# Fitting a minibinder around a phenylalanine

A phenylalanine flanked by glutamates marks this site on the core-binding (CB) domain-containing protein from Arthrobacter. A 63-residue helical minibinder lies against it.

Target sequence: MTQIPVDQILTRYFSASAAGRHPATVERYRRVFDHLRLFLDREGHSTVSSDTAALLVLERQFEPEGAFERILGAEELVFALPRFLSAAWLLPDFHDRLAQISLVSRLVQWLCSRELVDSRWHRHAVMQTRAAAEKARRRATT

Starting binder: MTEREERRAAYRRKFEGMTNEEMIAMLEELIPTSNWEEDPEIAADLRMQIRVVLDIVKENMRQ

Predicted complex (target, then binder):
């Protein structure tokens, strides 16, 4: 019980992010979080070690959906985030895409504030996510 | 405490002494076996074993 699974992390972060927001904003956030869970399910294995990827394969054979978020934690999540902000995964709706970028940027800060990610290890991943978010914002404004 | 909870705990004690390599090899056999098993009680027991083993392997990899 030393690590909180990504599923619980995303549930807690969604609740914190959606609290007190207008229903339309909450629905936009829900679309973003669903998209993130889909991304982790489809691409998360490419962001982890070969041993972890093998475990994900076995978990998916057992329960096909949600393997990454069931067995992995905050450190693996943070390593995946830059790829979630790549052009292939940016949402097509302009406002959804802006929310996607904002929610991901704030997610890394939120994880650090909860001490769910080791500060020494996550500095590089935070910088990579920030760079990916900046690149994604430039695409959104063109 | 239920009989299901007691069996799950017994499986956990059984598997905790195995190496991750041994447990992964076991999973590669148990998962397809559980998918092909036609007796629902046997299939459910296999799925319980698989979940316990997967949880242990995951916990060991985090160390």
């Amino acid at each position: 019980m030393t690590q909180i699974p990504v599923d619980q992390i995303l549930t807690r972060y969604f609740s914190a992010s959606a609290a007190g927001r207008h229903p339309a904003t909450v629905e936009r956030y829900r679309r973003v979080f669903d998209h993130l869970r889909l991304f982790l399910d489809r691409e998360g294995h490419s962001t982890v070690s070969s041993d972890t990827a093998a475990l994900l394969v076995l978990e998916r054979q057992f329960e096909p959906e949600g393997a990454f978020e069931r067995i992995l934690g905050a450190e693996e999540l943070v390593f995946a985030l830059p790829r979630f902000l790549s052009a292939a995964w940016l949402l097509p709706d302009f406002h959804d895409r802006l929310a996607q970028i904002s929610l991901v940027s704030r997610l890394v800060q939120w994880l650090c504030s909860r001490e769910l990610v080791d500060s020494r290890w996550h500095r590089h991943a935070v910088m990579q996510t920030r760079a990916a978010a900046e690149k994604a914002r430039r695409r959104a404004t063109t | 405490m239920t009989e299901r909870e007691e069996r799950r705990a017994a499986y956990r004690r059984k598997f905790e002494g195995m190496t991750n390599e041994e447990m992964i090899a076991m999973l590669e056999e148990l998962i397809p076996t559980s998918n092909w098993e036609e007796d629902p009680e046997i299939a459910a027991d296999l799925r319980m074993q698989i979940r316990v083993v997967l949880d242990i392997v995951k916990e060991n990899m985090r160390q």

All structures and binding effects here are computational predictions, with no experimental measurement behind them.

The binder's second helix meets target L58, Q61 and F62, while its third runs from target F62 past L55 toward Q3. Mutations are always in the binder, and each candidate is built on the current lead, initially the starting binder.

## Around target F62

The first candidate changes N to H at position 35 and I to V at 50. N35 grazes target Q61, and I50 rests against target F62. Against the starting binder, the pair likely wins on predicted binding by a wide margin, becoming the current lead. V50 keeps its contact, while H35 meets target F62 and hydrogen-bonds to the backbone of Q61 and F62. Those bonds may anchor the second helix, though neither mutation is tested alone.

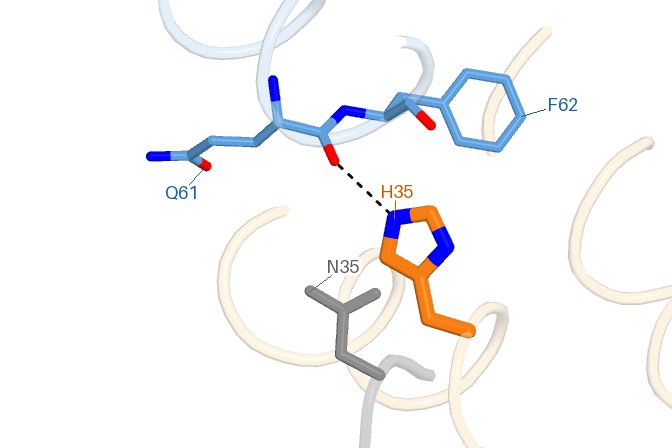
N to H at position 35 near target Q61 and F62, with the old side chain gray, the new orange and target residues blue. Throughout, dashed lines are the polar contacts of just the one model drawn; only those that persist from model to model count as bonds in the text.

Next come H to Y at position 35, L to M at 54 and R to K at 62. H35 and L54 touch target F62, and R62 forms a salt bridge with target E76. The predicted outcome is a strongly destabilized complex. M54 reaches target L55, L58 and E59, and K62 pairs with target E75 and E76, but Y35 disengages. Losing histidine's backbone bonds plausibly outweighs these gains.

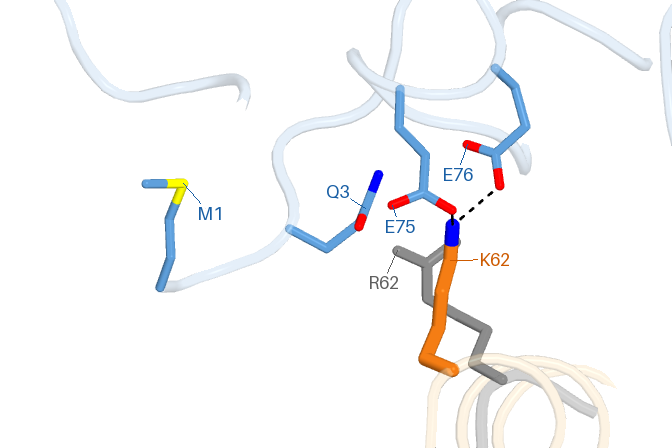
R to K at position 62, near target E75 and E76.

R to A at position 51 and L to Y at 54 replace two neighbors of target F62; R51 also pairs with target E59 and E63. Together they probably impair modelled binding severely. No reliable placement emerges, perhaps because alanine cannot form salt bridges and tyrosine needs more room.

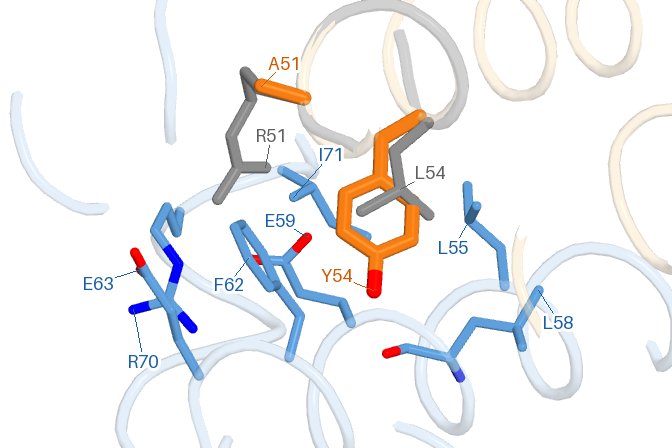
R to A at position 51 and L to Y at 54, overlaid on the lead's pose near target E59, F62 and E63.

I to M at position 31, R to I at 47 and R to Y at 51 all alter side chains surrounding target F62. With these mutations, the complex is expected to form far less readily. Its geometry is uncertain, but removing two positive charges beside the target's glutamates is a plausible cost.

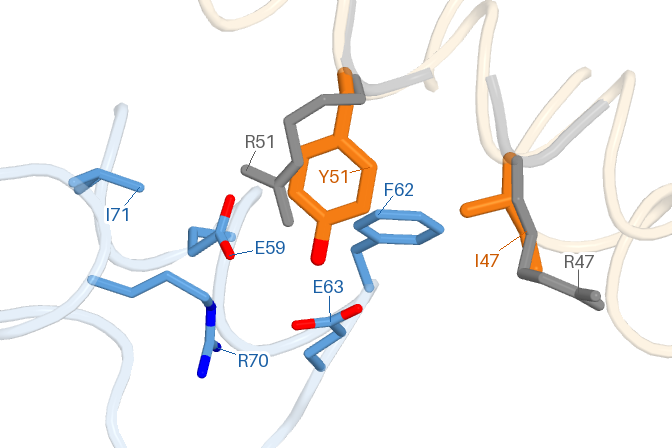
R to I at position 47 and R to Y at 51, overlaid on the lead's pose near target E59, F62 and E63.

Another candidate takes L to W at position 27, I to L at 31 and R to W at 47. L27 brushes target L58, I31 spans target L58, Q61 and F62, and R47 lies against that phenylalanine. Predicted target engagement falls sharply. The binder has no dependable placement; two tryptophans may be too bulky here.

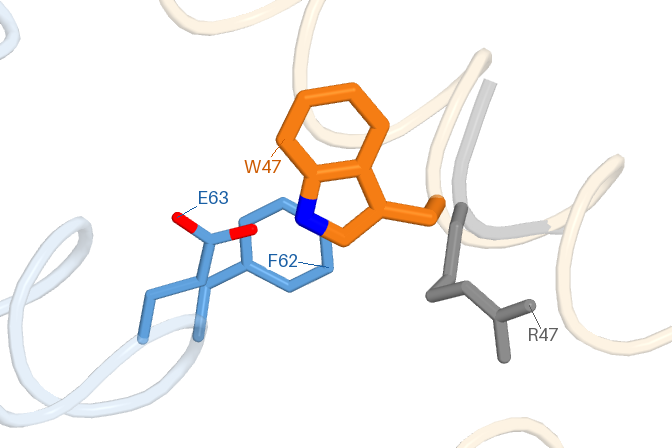
R to W at position 47, overlaid on the lead's pose near target F62 and E63.

I to D at position 31, H to F at 35 and R to E at 62 replace two partners of target F62 and one of target E76. Against the current lead, they likely lose heavily on predicted binding. The new contacts are unresolved, but aspartate is costly to bury, a phenyl ring cannot replace histidine's hydrogen bonds, and glutamate could repel target E76.

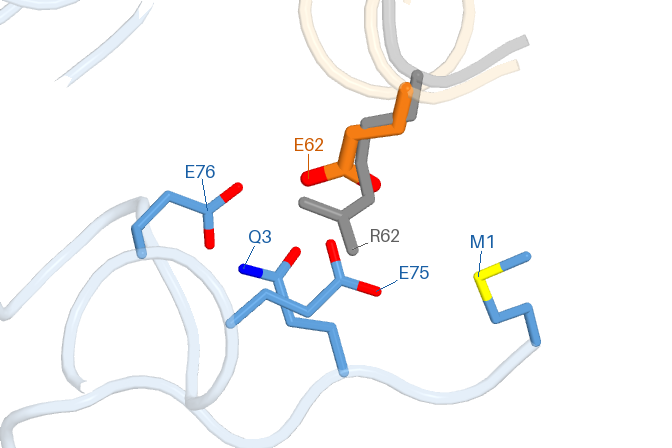
R to E at position 62, overlaid on the lead's pose near target E75 and E76.

I to V at position 24 shortens a neighbor of target L58, while R to I at 51 replaces the partner of target E59 and E63. The computed result is a much less stable complex, with no trustworthy arrangement. Like alanine and tyrosine at 51, isoleucine lacks the charge this acidic patch seems to favor.

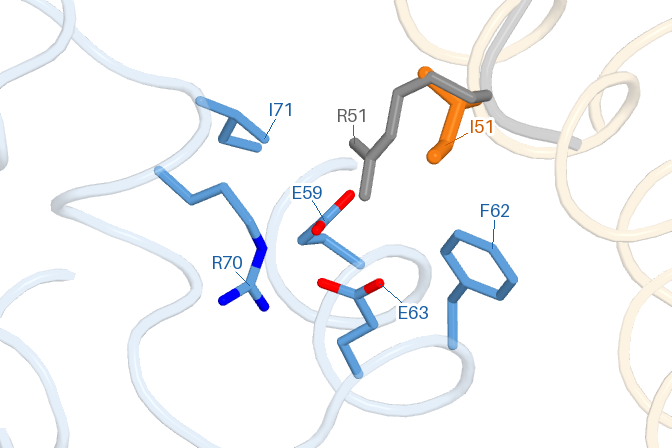
R to I at position 51, overlaid on the lead's pose near target E59, F62 and E63.

## From target E59 toward E76

Now consider K to V at position 14, A to K at 43 and L to I at 54. Only L54 has a steady partner, target F62. The combination probably improves modelled binding and becomes the current lead. I54 now leans against target E59, while binder L27 and V57 settle against target L58 and L55, respectively. Isoleucine branches closer to the backbone and may seat the helices better, though V14 and K43 could help indirectly.

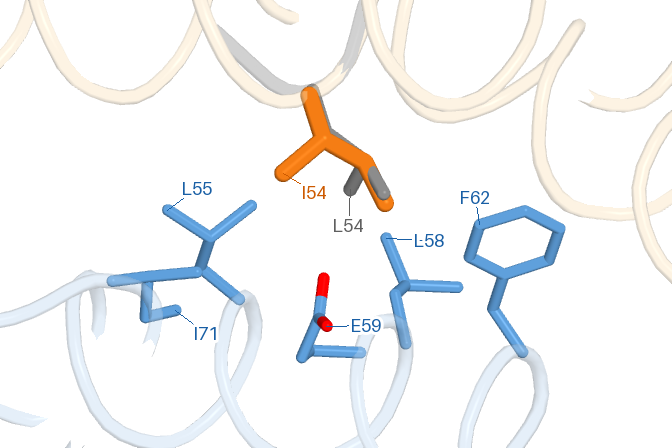
L to I at position 54, near target L55, L58, E59 and F62.

I to M at position 24, R to Y at 51 and I to M at 54 follow. I24 touches target L58, and the other two meet target E59. This complex is predicted to form much less readily. Its structure is uncertain, though the missing charge at 51 is again a suspect.

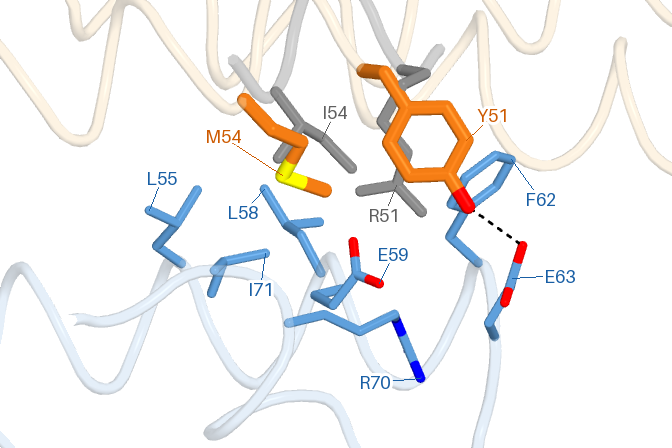
R to Y at position 51 and I to M at 54, near target E59, F62 and E63.

The next candidate combines E to Y at position 28, R to Y at 47 and R to S at 62. E28 skims target L58, R47 meets target F62 and E63, and R62 bonds with target Q3 and E76. Computed engagement is greatly reduced. Y28 and Y47 touch target L58 and F62, respectively, but S62 holds nothing steadily. Aromatic packing apparently cannot repay the lost salt bridges.

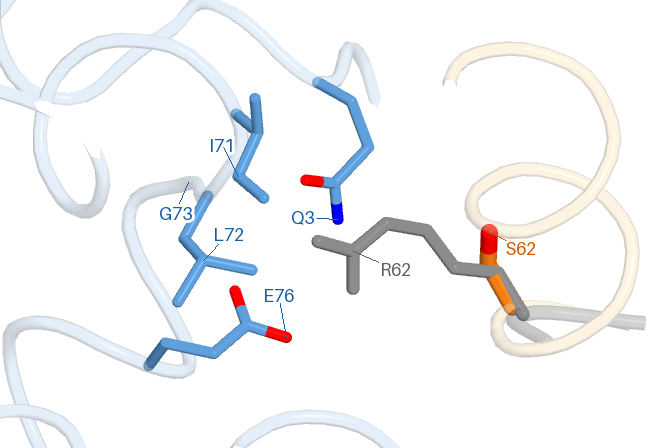
R to S at position 62, near target Q3 and E76.

R to A at position 4 and Y to H at 11 lie outside the interface; M to L at 61 replaces a neighbor of target D51 and L55. Together they likely tie with the current lead on predicted binding, and are not kept. L61 retains only target D51, suggesting that methionine's reach to L55 is dispensable.

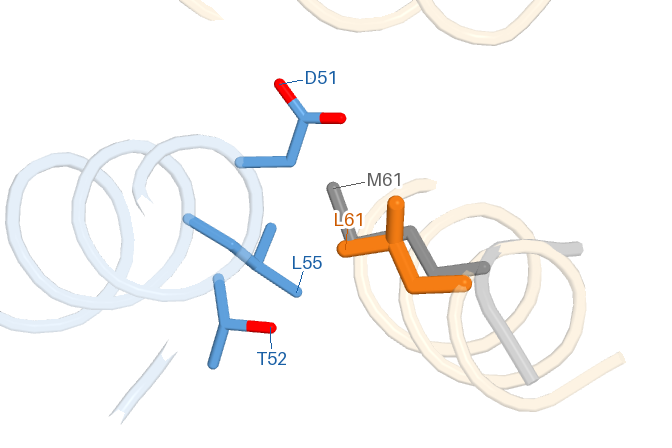
M to L at position 61, near target D51, T52 and L55.

Aromatics enter with R to W at position 47, K to F at 58 and R to Y at 62. The arginines pair with target E63 and E76, and K58 lies along target L55 and I71. The predicted outcome is severe destabilization. No clear binding mode appears, possibly because neutral rings cannot complement the acidic surface.

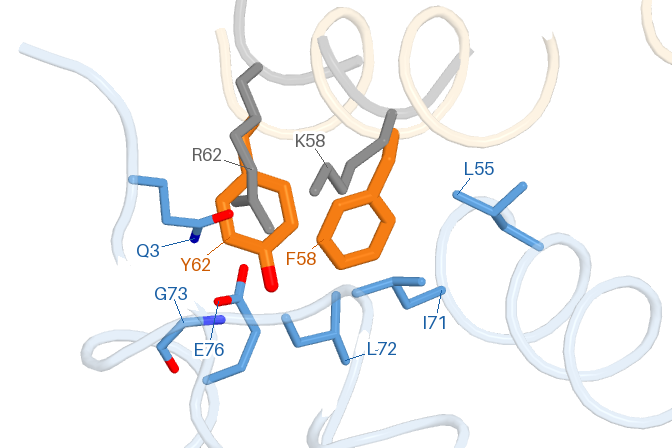
K to F at position 58 and R to Y at 62, overlaid on the lead's pose near target L55, I71 and E76.

E to R at position 6, away from the interface, accompanies K to R at 58 and R to A at 62, whose old partners include target I71 and E76, respectively. These probably impair modelled binding. R58 preserves lysine's packing, but A62 only grazes target M1 and T2, making the lost bonds to target Q3 and E76 the likelier cause.

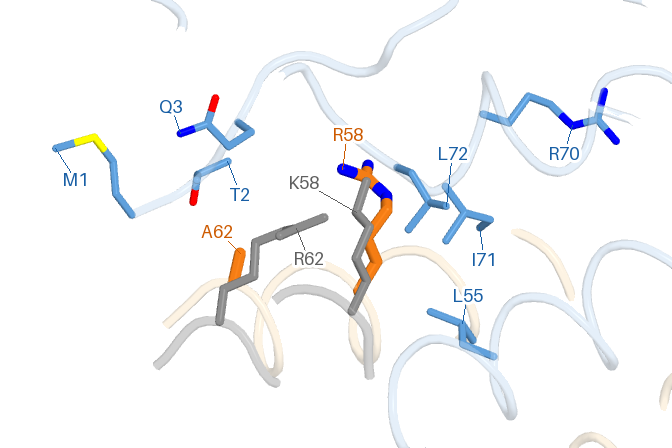
K to R at position 58 and R to A at 62, near target Q3, L55 and I71.

## Target L58 and its neighbors

E to V at position 28 and S to R at 34 replace glancing contacts with target L58 and F62; M to H at 61 changes the neighbor of target D51 and L55. The complex is expected to form about as readily, so the lead stays. V28 meets target L58, H61 hydrogen-bonds to target D51, and R34 finds no partner. The binder shifts, and gains near target D51 may offset losses at Q61.

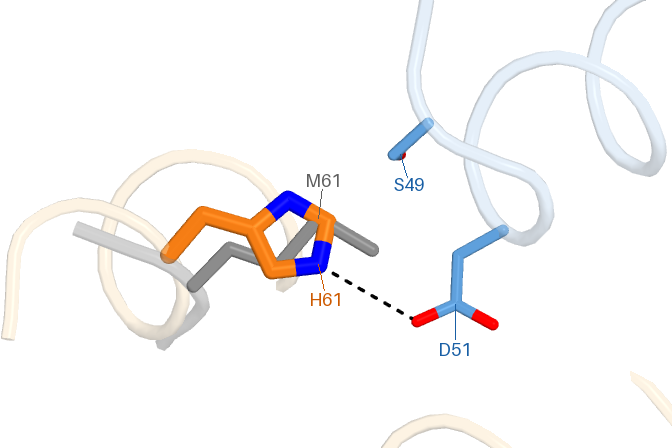
M to H at position 61 near target S49 and D51, with the old binder overlaid on the new pose.

Next are G to K at position 17, E to H at 28 and V to L at 53. Only E28 reaches the target, lightly, at L58. Predicted engagement improves, making this the current lead. H28 rests against target L58, where a ring may suit better than a carboxylate. K17 and L53 make no lasting target contact but could support the fold.

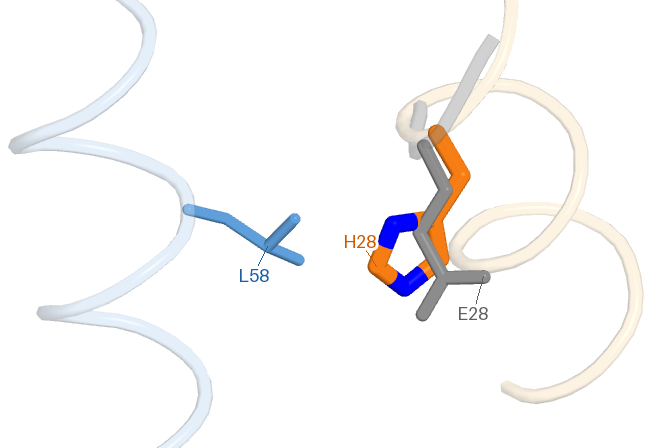
E to H at position 28, beside target L58.

I to D at position 24, I to V at 31 and V to A at 57 alter two contacts with target L58 and one with target L55. Against the current lead, they likely lose badly on predicted binding. D24, V31 and the unchanged H28 all miss target L58, and A57 scarcely reaches target L55. Uncovering these leucines probably sacrifices hydrophobic burial.

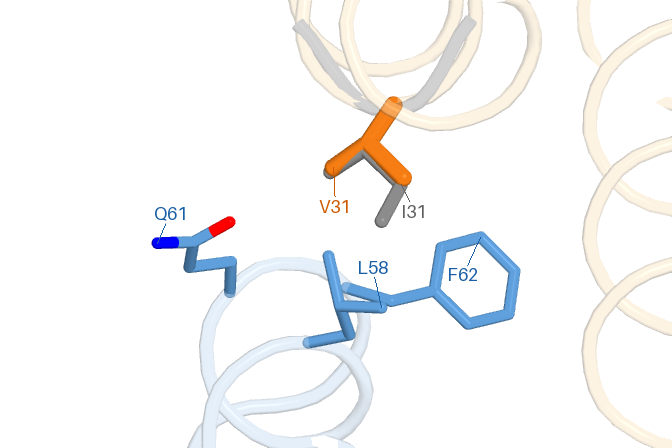
I to V at position 31, near target L58, Q61 and F62.

Another candidate carries I to K at position 31, K to R at 58 and M to A at 61. I31 spans target L58, Q61 and F62; the others share target L55. The computed outcome is a less stable complex. K31 and R58 gain salt bridges to target E59 and E76, but the binder shifts, pulling I24 and L27 off target L58 and breaking H35's bond to target Q61. The new charge pairs seem insufficient compensation.

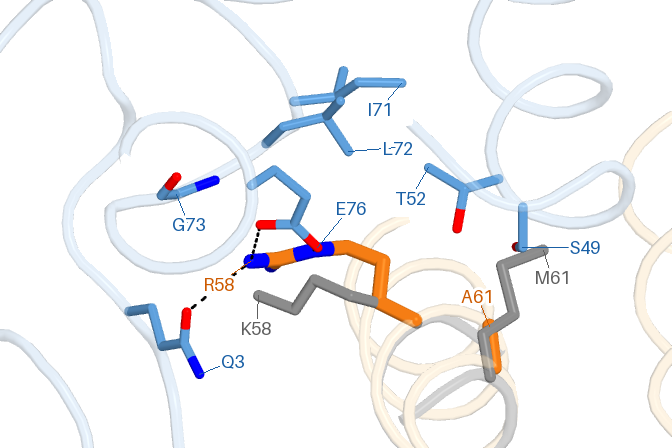
K to R at position 58 and M to A at 61 near target Q3, T52 and E76, with the old binder overlaid on the new pose.

I to L at position 31 and R to W at 47 change neighbors of target F62, while R to E at 62 replaces the partner of target E75 and E76. They probably impair modelled binding greatly. Without a reliable structure, crowding and charge repulsion remain conjectures.

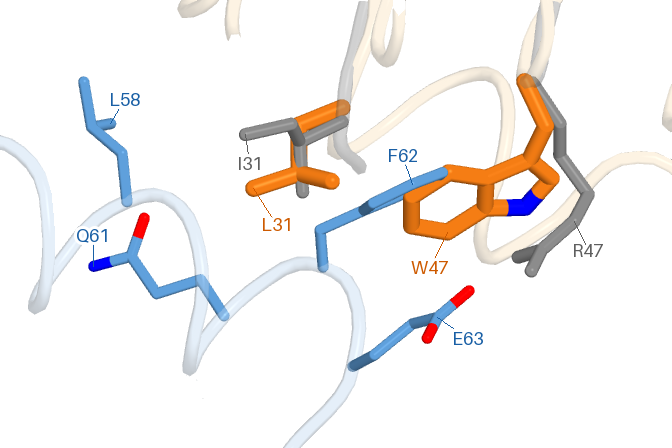
I to L at position 31 and R to W at 47, overlaid on the lead's pose near target L58, F62 and E63.

L to P at position 27 replaces a contact with target L58, and R to N at 51 replaces the partner of target E59 and E63. The complex is predicted to form far less readily. Neither new residue engages, and the shifted binder's I24, H28 and I31 leave target L58. Proline may distort the helix, compounding the lost salt bridges.

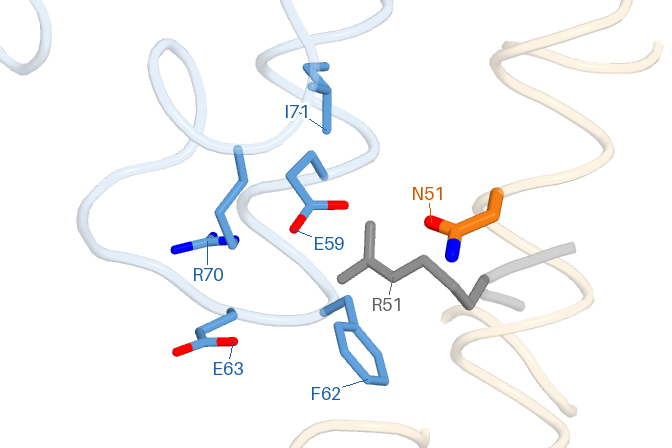
R to N at position 51, near target E59, F62 and E63.

## The whole interface

The best design, predicted to bind far better than the start, carries V14, K17, H28, H35, K43, V50, L53 and I54.

Final binder: MTEREERRAAYRRVFEKMTNEEMIAMLHELIPTSHWEEDPEIKADLRMQVRVLIDIVKENMRQ

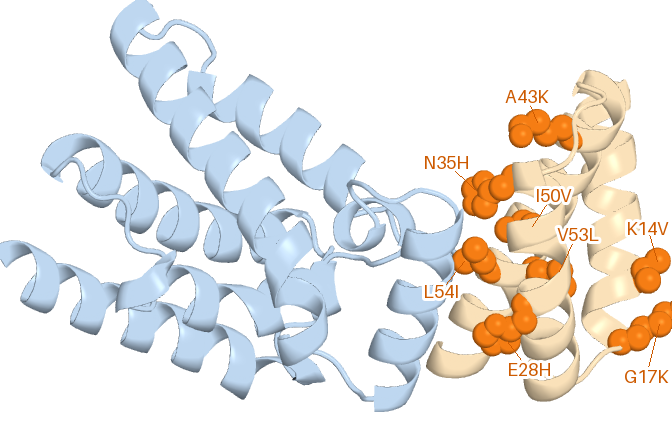
The final complex, with the target pale blue, the binder pale orange and mutated side chains as orange spheres.

Because mutations always come in groups, individual preferences are inferences. The predictions favor covering target L58 with binder I24, L27, H28 and I31, and target L55 with V57 and K58. Around target F62 and E59, they favor compact hydrophobic side chains at binder 50 and 54, plus a hydrogen-bonding histidine at 35. Arginines at binder 47, 51 and 62 complement the target's glutamates, while 61 appears to tolerate leucine or histidine. The predictions argue against replacing those arginines, crowding the site with large aromatics, or putting charge or proline in place of the hydrophobic residues facing target L58.